# An antibody Fv against the fructose-specific IIB component of a PTS system

The target, from the Terrabacteria group: MNIVAVTACATGVAHTFMAKRAIEDAAKKRGHDIKVETQGATGIEDALTPEDLKAADILILATDIKLAKMERFDQVKKVTIPVSTAIKNANGVIKRIEEKLES

The starting Fv, numbered sequentially along each chain: VH: EVQLQESGPSLVKPSQTLSLTCSVTGDSITDNIWNWIRKFPGNKLEYMGYILPAGTTGYNPSLKSRISITRDTSKNQYYLQLNSVTTEDTATYYCARWDLEGTEVYWGQGTTLTVSS VL: DVLMTQTPLSLPVSLGDQASISCRSSQSLTFYDGVSALEWYLQKPGQSPKLLIYKASSRASGVPDRFSGSGSGTDFTLKISRVEAEDLGVYYCFQTGSLPFTFGAGTKLELK

A model of the two together, with the target as the first chain:
Amino acid sequence: MNIVAVTACATGVAHTFMAKRAIEDAAKKRGHDIKVETQGATGIEDALTPEDLKAADILILATDIKLAKMERFDQVKKVTIPVSTAIKNANGVIKRIEEKLES
Amino acid sequence: EVQLQESGPSLVKPSQTLSLTCSVTGDSITDNIWNWIRKFPGNKLEYMGYILPAGTTGYNPSLKSRISITRDTSKNQYYLQLNSVTTEDTATYYCARWDLEGTEVYWGQGTTLTVSS
Amino acid sequence: DVLMTQTPLSLPVSLGDQASISCRSSQSLTFYDGVSALEWYLQKPGQSPKLLIYKASSRASGVPDRFSGSGSGTDFTLKISRVEAEDLGVYYCFQTGSLPFTFGAGTKLELK
Repeated sequence: MNIVAVTACATGVAHTFMAKRAIEDAAKKRGHDIKVETQGATGIEDALTPEDLKAADILILATDIKLAKMERFDQVKKVTIPVSTAIKNANGVIKRIEEKLES
Repeated sequence: EVQLQESGPSLVKPSQTLSLTCSVTGDSITDNIWNWIRKFPGNKLEYMGYILPAGTTGYNPSLKSRISITRDTSKNQYYLQLNSVTTEDTATYYCARWDLEGTEVYWGQGTTLTVSS
Repeated sequence: DVLMTQTPLSLPVSLGDQASISCRSSQSLTFYDGVSALEWYLQKPGQSPKLLIYKASSRASGVPDRFSGSGSGTDFTLKISRVEAEDLGVYYCFQTGSLPFTFGAGTKLELK
């Protein structure tokens, strides 16, 4: 699958980058393509392009805050999880997405 | 109460590999975020890297070619390995736990490691 | 890397004084919703560091209310309203808004 994600955390700002790493590792380990945008103190990094969003099978929103430029995602199939869930159990999240989309 | 304790050698020769253990009680290393930080002579602190509940690691780019953080969940321990050390790696090494909400930090007592011929 | 500049590097005080420590970052640490990726730590002599303040202004559990943090953007301040003997040590600011996470050089709070 082509998976895209956005991570942003209002508490424990380091957790934004940790959630990105957790999602990347889980997706790669399970054989998926992955691109992760972060929204942090320095702004948006690795921003998802319209092309990325068009090619995506699913968007994961791993966030505890309102994201910048959310209108980009209006037409994309998406799931929302807490940042702590991404850090603790990204593999379980990806597995559930596989089961839901591949059934 | 969460407790962290560093252990390992106090002296390593240049070009060798530094290896340290963090032993954890009062929490599982498959929960929360587990870190290594070091303090140089002169009181400067450097963040080194982390290991997450599922085993994902992240490293300070200045160390990325030399650092490895691993764990043994059956022993509730996590480890620091730093290759090709120089005298500039002489420091007090701390393990630390960050909670998933980002509101609590527990540090070990620290262990001083000297790199010298 | 984000450079964290603390001032002063040494702060001599008498017990009961008010103390103020500054931390400036080379780029903003403040998110869109106003949350700042800035922490304050105290390392007392012979101890490991302890978290005092997270998100620039929130006191960690068990931290006395004489400690307060403020600031946003690139400028942050830790204030101690009445210094006690147990407050002596080295104070560090720490940013988690950008990799690598970086510390300030420390401010030593010591008796005159």

All structures and binding changes described here are computational predictions, not experimental observations.

## Heavy CDR2 and the light-chain loops

The first mutant is heavy Pro53Asp, in CDR2, where the proline rests against target Ile87 and Lys88. The modelled interaction gets much weaker. No reliable binding mode emerges, so contacts cannot explain the loss. An acid near a lysine looks attractive, but proline probably supplies both a nonpolar surface and a constraint on the loop.

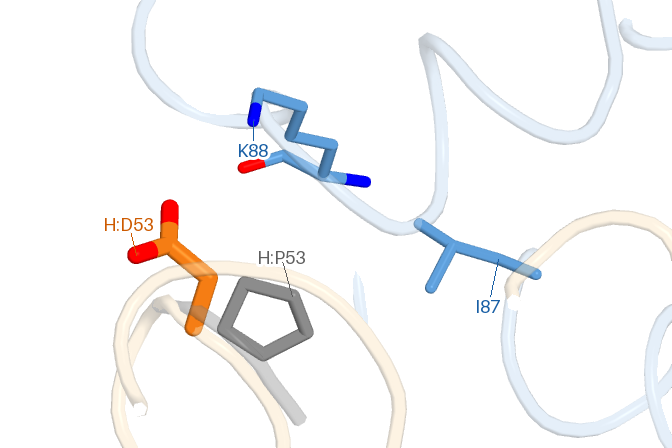
Heavy Pro53Asp beside target Ile87 and Lys88, with the old side chain gray, the new one orange and target residues blue. The close-ups each come from a single predicted structure, whose polar contacts are dashed; the description keeps to bonds found in a majority of the models.

Heavy Pro53Trp comes next, together with light Gln27Asn, which shortens a CDR1 side chain touching target Thr42. This is a far poorer predicted binder than the parent, the best design so far. Again the complex cannot be placed with confidence. Tryptophan may be too bulky for the proline's site, though the light-chain replacement could contribute.

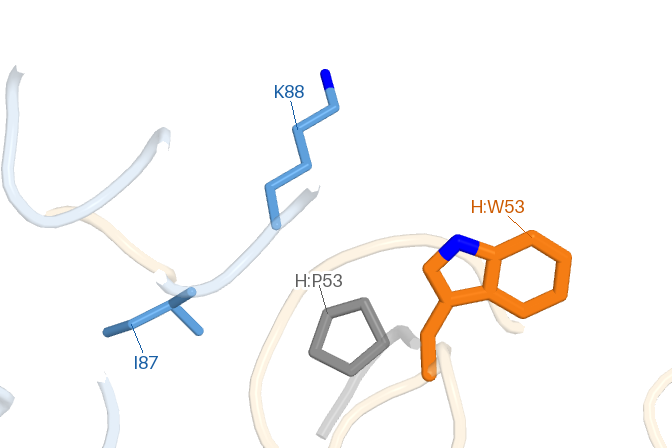
Heavy Pro53Trp with target Ile87 and Lys88.

In heavy Thr56Ser/light Tyr32Arg, the outgoing threonine touches target Arg21 and Asp25, hydrogen-bonding to the latter, while the tyrosine lies against target Ala68. The modelled interaction gets stronger, and this mutant becomes the parent. Serine keeps the hydrogen bond, arginine keeps the Ala68 contact, and neighboring light Phe31 now reaches target Ile65. The light CDR1 loop may sit better, but neither replacement can be credited alone.

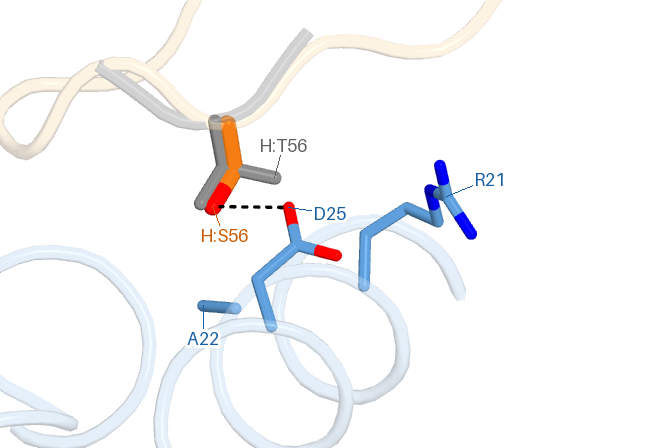
Heavy Thr56Ser with target Arg21, Ala22 and Asp25.

Light Thr96Ala trims a CDR3 residue that contacts target Ala14. Predicted binding is about the same, and the parent stays. Alanine touches both Val13 and Ala14 of the target, suggesting that a small side chain suffices and the hydroxyl adds little.

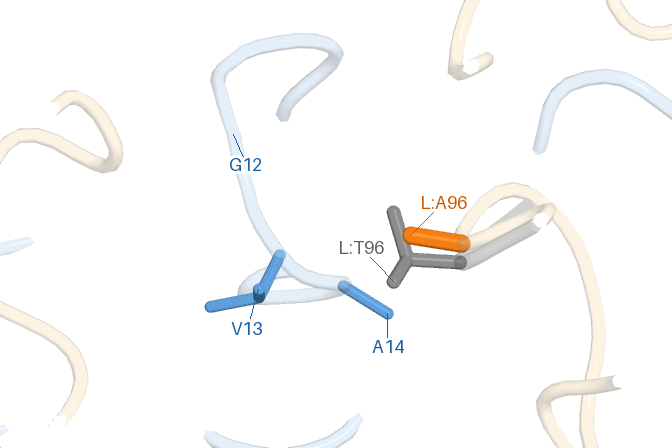
Light Thr96Ala with target Gly12, Val13 and Ala14.

Heavy Ser56Ala removes the hydroxyl that bonds to target Asp25. The modelled interaction holds steady, so serine is retained. Alanine simply rests against Asp25, while heavy Leu52 shifts from target Ile87 toward Ala22 and heavy Ile33 picks up Ile87. The hydrogen bond appears dispensable, perhaps because water can satisfy the aspartate equally well.

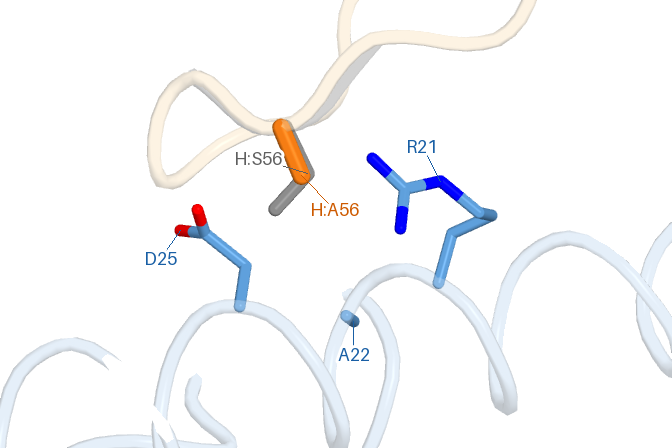
Heavy Ser56Ala with target Arg21, Ala22 and Asp25.

Light Phe31Leu/Asp33Gly alters two CDR1 residues: the phenylalanine covers target Cys9, Gly40, Ala41 and Ile65, and the aspartate only grazes Ile65. The pair makes no clear difference to predicted binding and is set aside. Leucine keeps Gly40 and Ala41 and gains Val13 while losing Cys9 and Ile65; glycine makes no persistent contact. This patch seems to accept an aliphatic side chain in place of a ring.

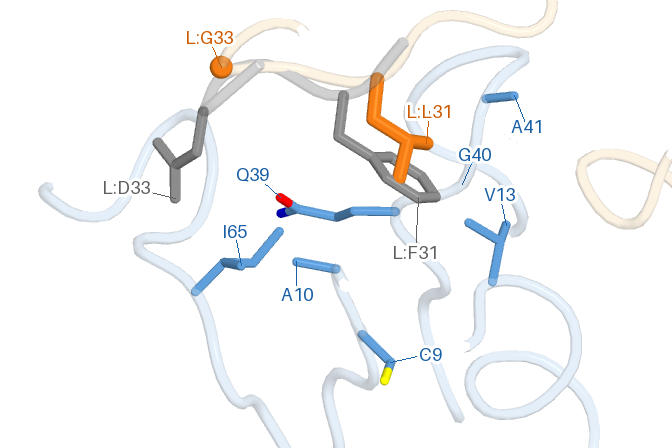
Light Phe31Leu/Asp33Gly with target Cys9, Ala10, Val13, Gln39, Gly40, Ala41 and Ile65.

Heavy Thr57Ala changes a residue that hydrogen-bonds to target Arg21 through its own backbone. The mutant is neither a better nor a poorer predicted binder, and threonine stays. The bond survives, as one would expect when the side chain takes no part in it.

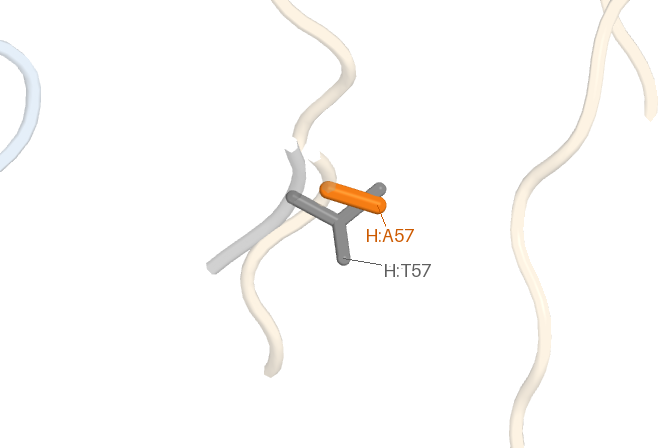
Heavy Thr57Ala, with no target residue near enough to be drawn.

## Around the target helix bearing Ala14 and Met18

Heavy Tyr50His/light Phe101Tyr makes two aromatic positions more polar. Heavy Tyr50 leans on target Met18, and light Phe101 on target Ala14 and Phe17. The modelled interaction weakens sharply. Histidine still meets Met18, and the new tyrosine hydrogen-bonds to the backbone of Ala14 but loses Phe17; light Phe31 also loses Ile65. A new hydrogen bond seems poor compensation for disturbing this nonpolar surface, although either replacement could be responsible.

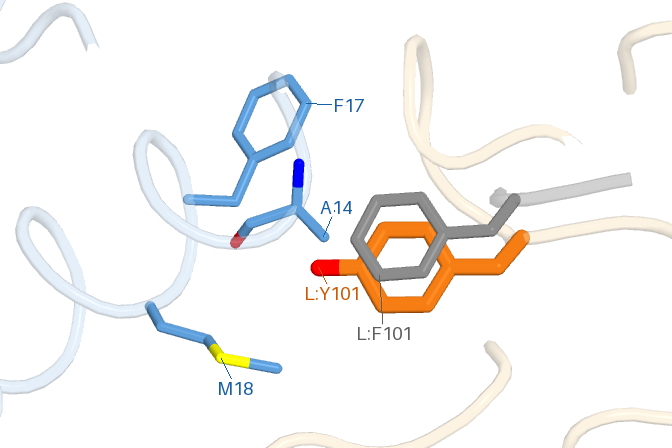
Light Phe101Tyr with target Ala14, Phe17 and Met18.

## Heavy CDR2 and the target's Ile87 to Asn91 stretch

Heavy Pro53Glu puts a longer acid where the proline meets target Ile87 and Lys88. It is a much poorer predicted binder. Glutamate touches Lys88 without forming a salt bridge, and the Ile87 contact disappears. Taken with the aspartate and tryptophan mutants, this suggests that the site depends on proline's compact, rigid ring.

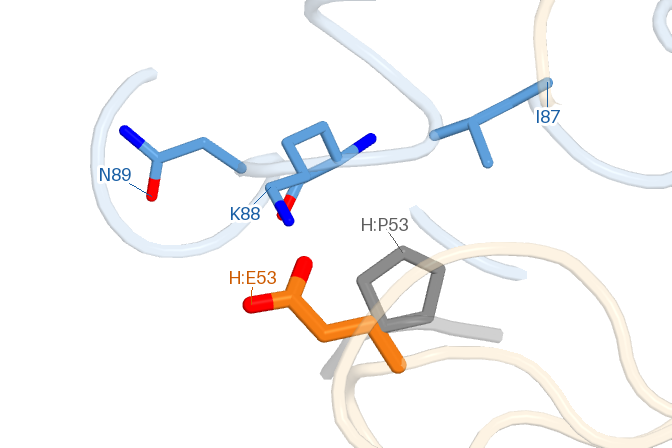
Heavy Pro53Glu with target Ile87, Lys88 and Asn89.

Heavy Leu52Ile/light Arg32Ile replaces a leucine lying against target Met18 and Ile87 and an arginine touching target Ala68. Here the modelled interaction gets weaker. Heavy Ile52 keeps both partners, and heavy Ala54 gains a backbone hydrogen bond with Ile87, but light Ile32 scarcely reaches Ala68. That lost reach may matter, or isoleucine's branching close to the backbone may suit heavy CDR2 less well.

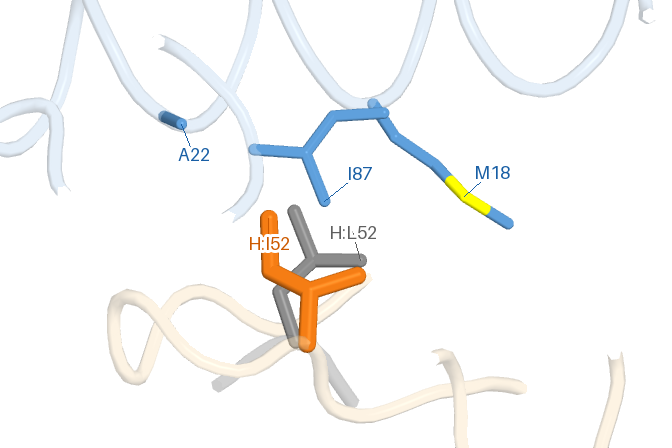
Heavy Leu52Ile with target Met18, Ala22 and Ile87.

Heavy Ala54Glu lengthens a CDR2 residue that has no consistent contact with the target. The result is a better predicted binder and the new parent. Glutamate lies along target Lys88, Asn89 and Asn91, hydrogen-bonding to the Asn91 side chain and the backbone of Ala90 and Asn91. Those last residues begin a helix, where exposed backbone NH groups would welcome a carboxylate. The residue that does badly at position 53 thus helps next door, probably because it adds contacts while leaving the proline intact.

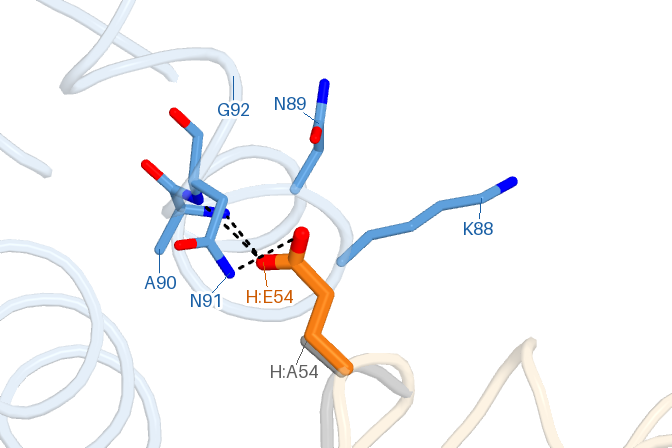
Heavy Ala54Glu with target Lys88, Asn89, Ala90, Asn91 and Gly92.

Heavy Leu52Ile returns, now with light Leu29His. The heavy-chain leucine contacts target Met18 and Ile87, while the light-chain one only brushes target Ala41. Predicted binding is weaker than the parent's. Isoleucine keeps its partners and adds target Ala22, and histidine remains marginal, so the contacts offer no explanation. Suspicion falls on Leu52Ile, common to both poorer mutants, though it is never tested alone.

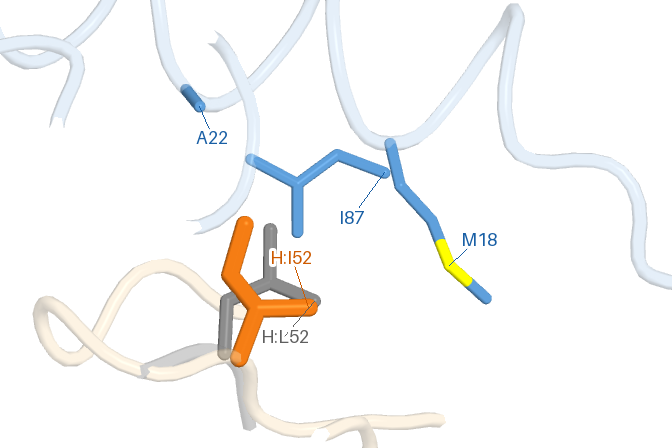
Heavy Leu52Ile with target Met18, Ala22 and Ile87.

## Light CDR1 and CDR3, with heavy CDR1

Light Val35Thr introduces a hydroxyl into a CDR1 side chain resting on target Ala10. The modelled interaction is essentially unchanged, and valine stays. Threonine makes only a glancing contact with Ala10, which suggests that this contact contributes little.

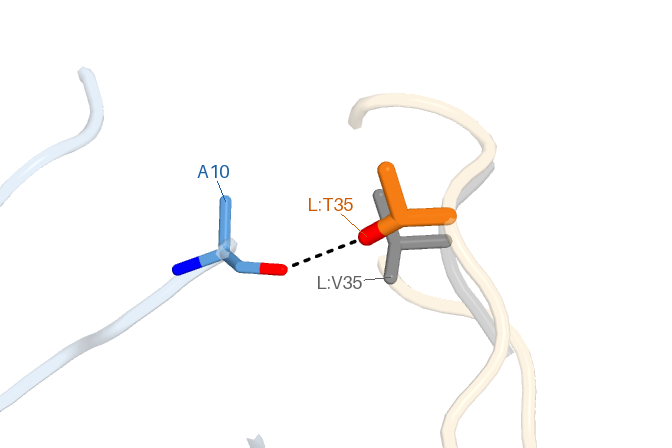
Light Val35Thr with target Ala10.

Heavy Asp31Tyr/light Thr96Lys replaces an aspartate salt-bridged to target Lys88 and a threonine that touches target Ala14 and bonds to it backbone to backbone. This mutant is a far poorer predicted binder. Tyrosine lies against Lys88 without the charge pairing, while the new lysine preserves the Ala14 contacts. Losing the salt bridge could be costly, as could putting a long, charged side chain where threonine or alanine suffices; the pair cannot separate these effects.

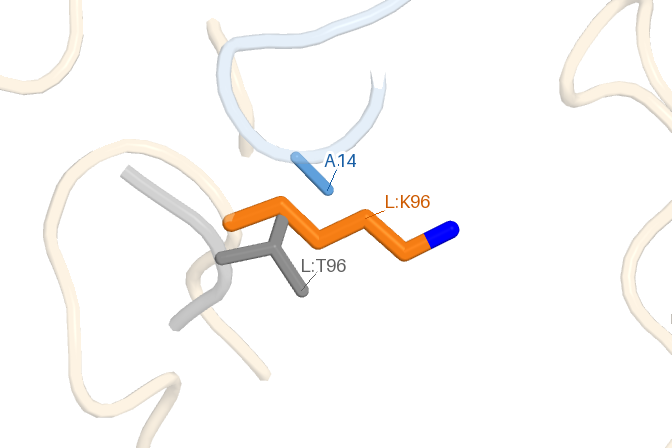
Light Thr96Lys with target Ala14.

In light Ser28Thr/Arg32Pro, the original serine skims target Ala41 and Thr42, and the arginine contacts target Ala68. Predicted binding stays level, and the parent is kept. Threonine settles against Thr42, while proline leaves Ala68 and just brushes target Gly40. Unless the two effects cancel, the arginine is not essential, which further implicates heavy Leu52Ile in its earlier pairing with light Arg32Ile.

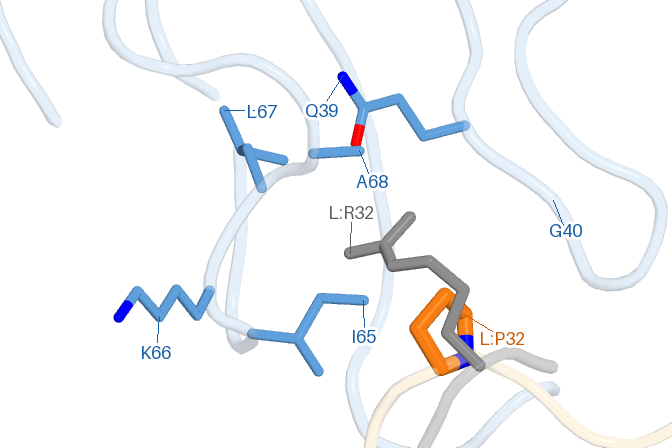
Light Arg32Pro with target Gln39, Gly40, Ile65, Lys66, Leu67 and Ala68.

Light Asp33Asn/Leu99Glu neutralizes an aspartate at the fringe of target Ala10 and Ile65 and puts a charge on a CDR3 position touching target Phe17. The modelled interaction gets stronger, and both replacements are carried forward. Asparagine stays peripheral, whereas glutamate keeps the Phe17 contact and forms a salt bridge with target Arg21. Heavy Asp99 loses its backbone hydrogen bond to target His15. The salt bridge is the likelier source of the gain, though this is not isolated.

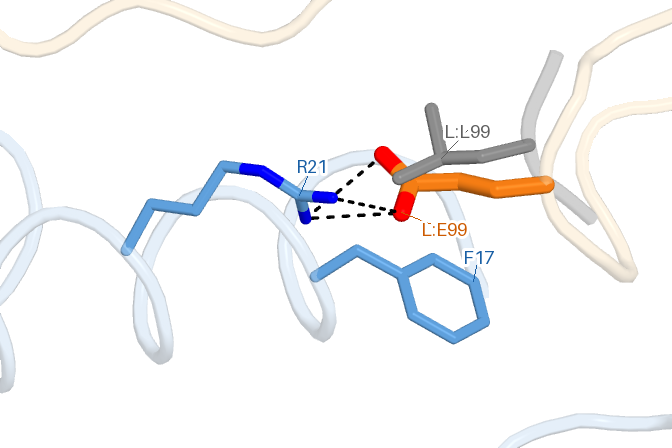
Light Leu99Glu with target Phe17 and Arg21.

## The assembled interface

The best design carries heavy Ala54Glu/Thr56Ser and light Tyr32Arg/Asp33Asn/Leu99Glu. It is a far better predicted binder than the starting Fv, and its interface is modelled with confidence.

Its sequence: VH: EVQLQESGPSLVKPSQTLSLTCSVTGDSITDNIWNWIRKFPGNKLEYMGYILPEGSTGYNPSLKSRISITRDTSKNQYYLQLNSVTTEDTATYYCARWDLEGTEVYWGQGTTLTVSS VL: DVLMTQTPLSLPVSLGDQASISCRSSQSLTFRNGVSALEWYLQKPGQSPKLLIYKASSRASGVPDRFSGSGSGTDFTLKISRVEAEDLGVYYCFQTGSEPFTFGAGTKLELK

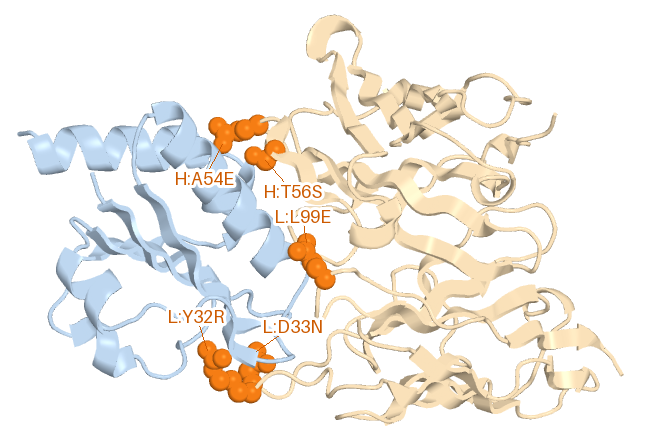
The whole final complex, with the target pale blue, the binder pale orange and side chains that differ from the start as orange spheres.

The predictions favor a largely nonpolar center. Heavy Ile33, Tyr50, Leu52 and Trp98 surround target Met18, light Phe101 covers Ala14 and Phe17, and heavy Pro53 and Leu100 meet Ile87 and Lys88. Light position 31 suits a sizable hydrophobic residue over target Gly40 and Ala41, and light 96 and heavy 56 do well with small ones.

Around that center, they favor glutamates with specific partners: heavy Glu54 at target Ala90 and Asn91, and probably light Glu99 at Arg21. Light Arg32 ends up hydrogen-bonded to target Gln39 and the backbone of Lys66, though it seems replaceable.

Above all, the predictions argue against replacing heavy Pro53. On the less certain evidence of paired replacements, they also disfavor isoleucine at heavy 52, more polar rings at heavy 50 and light 101, and tyrosine at heavy 31 combined with lysine at light 96.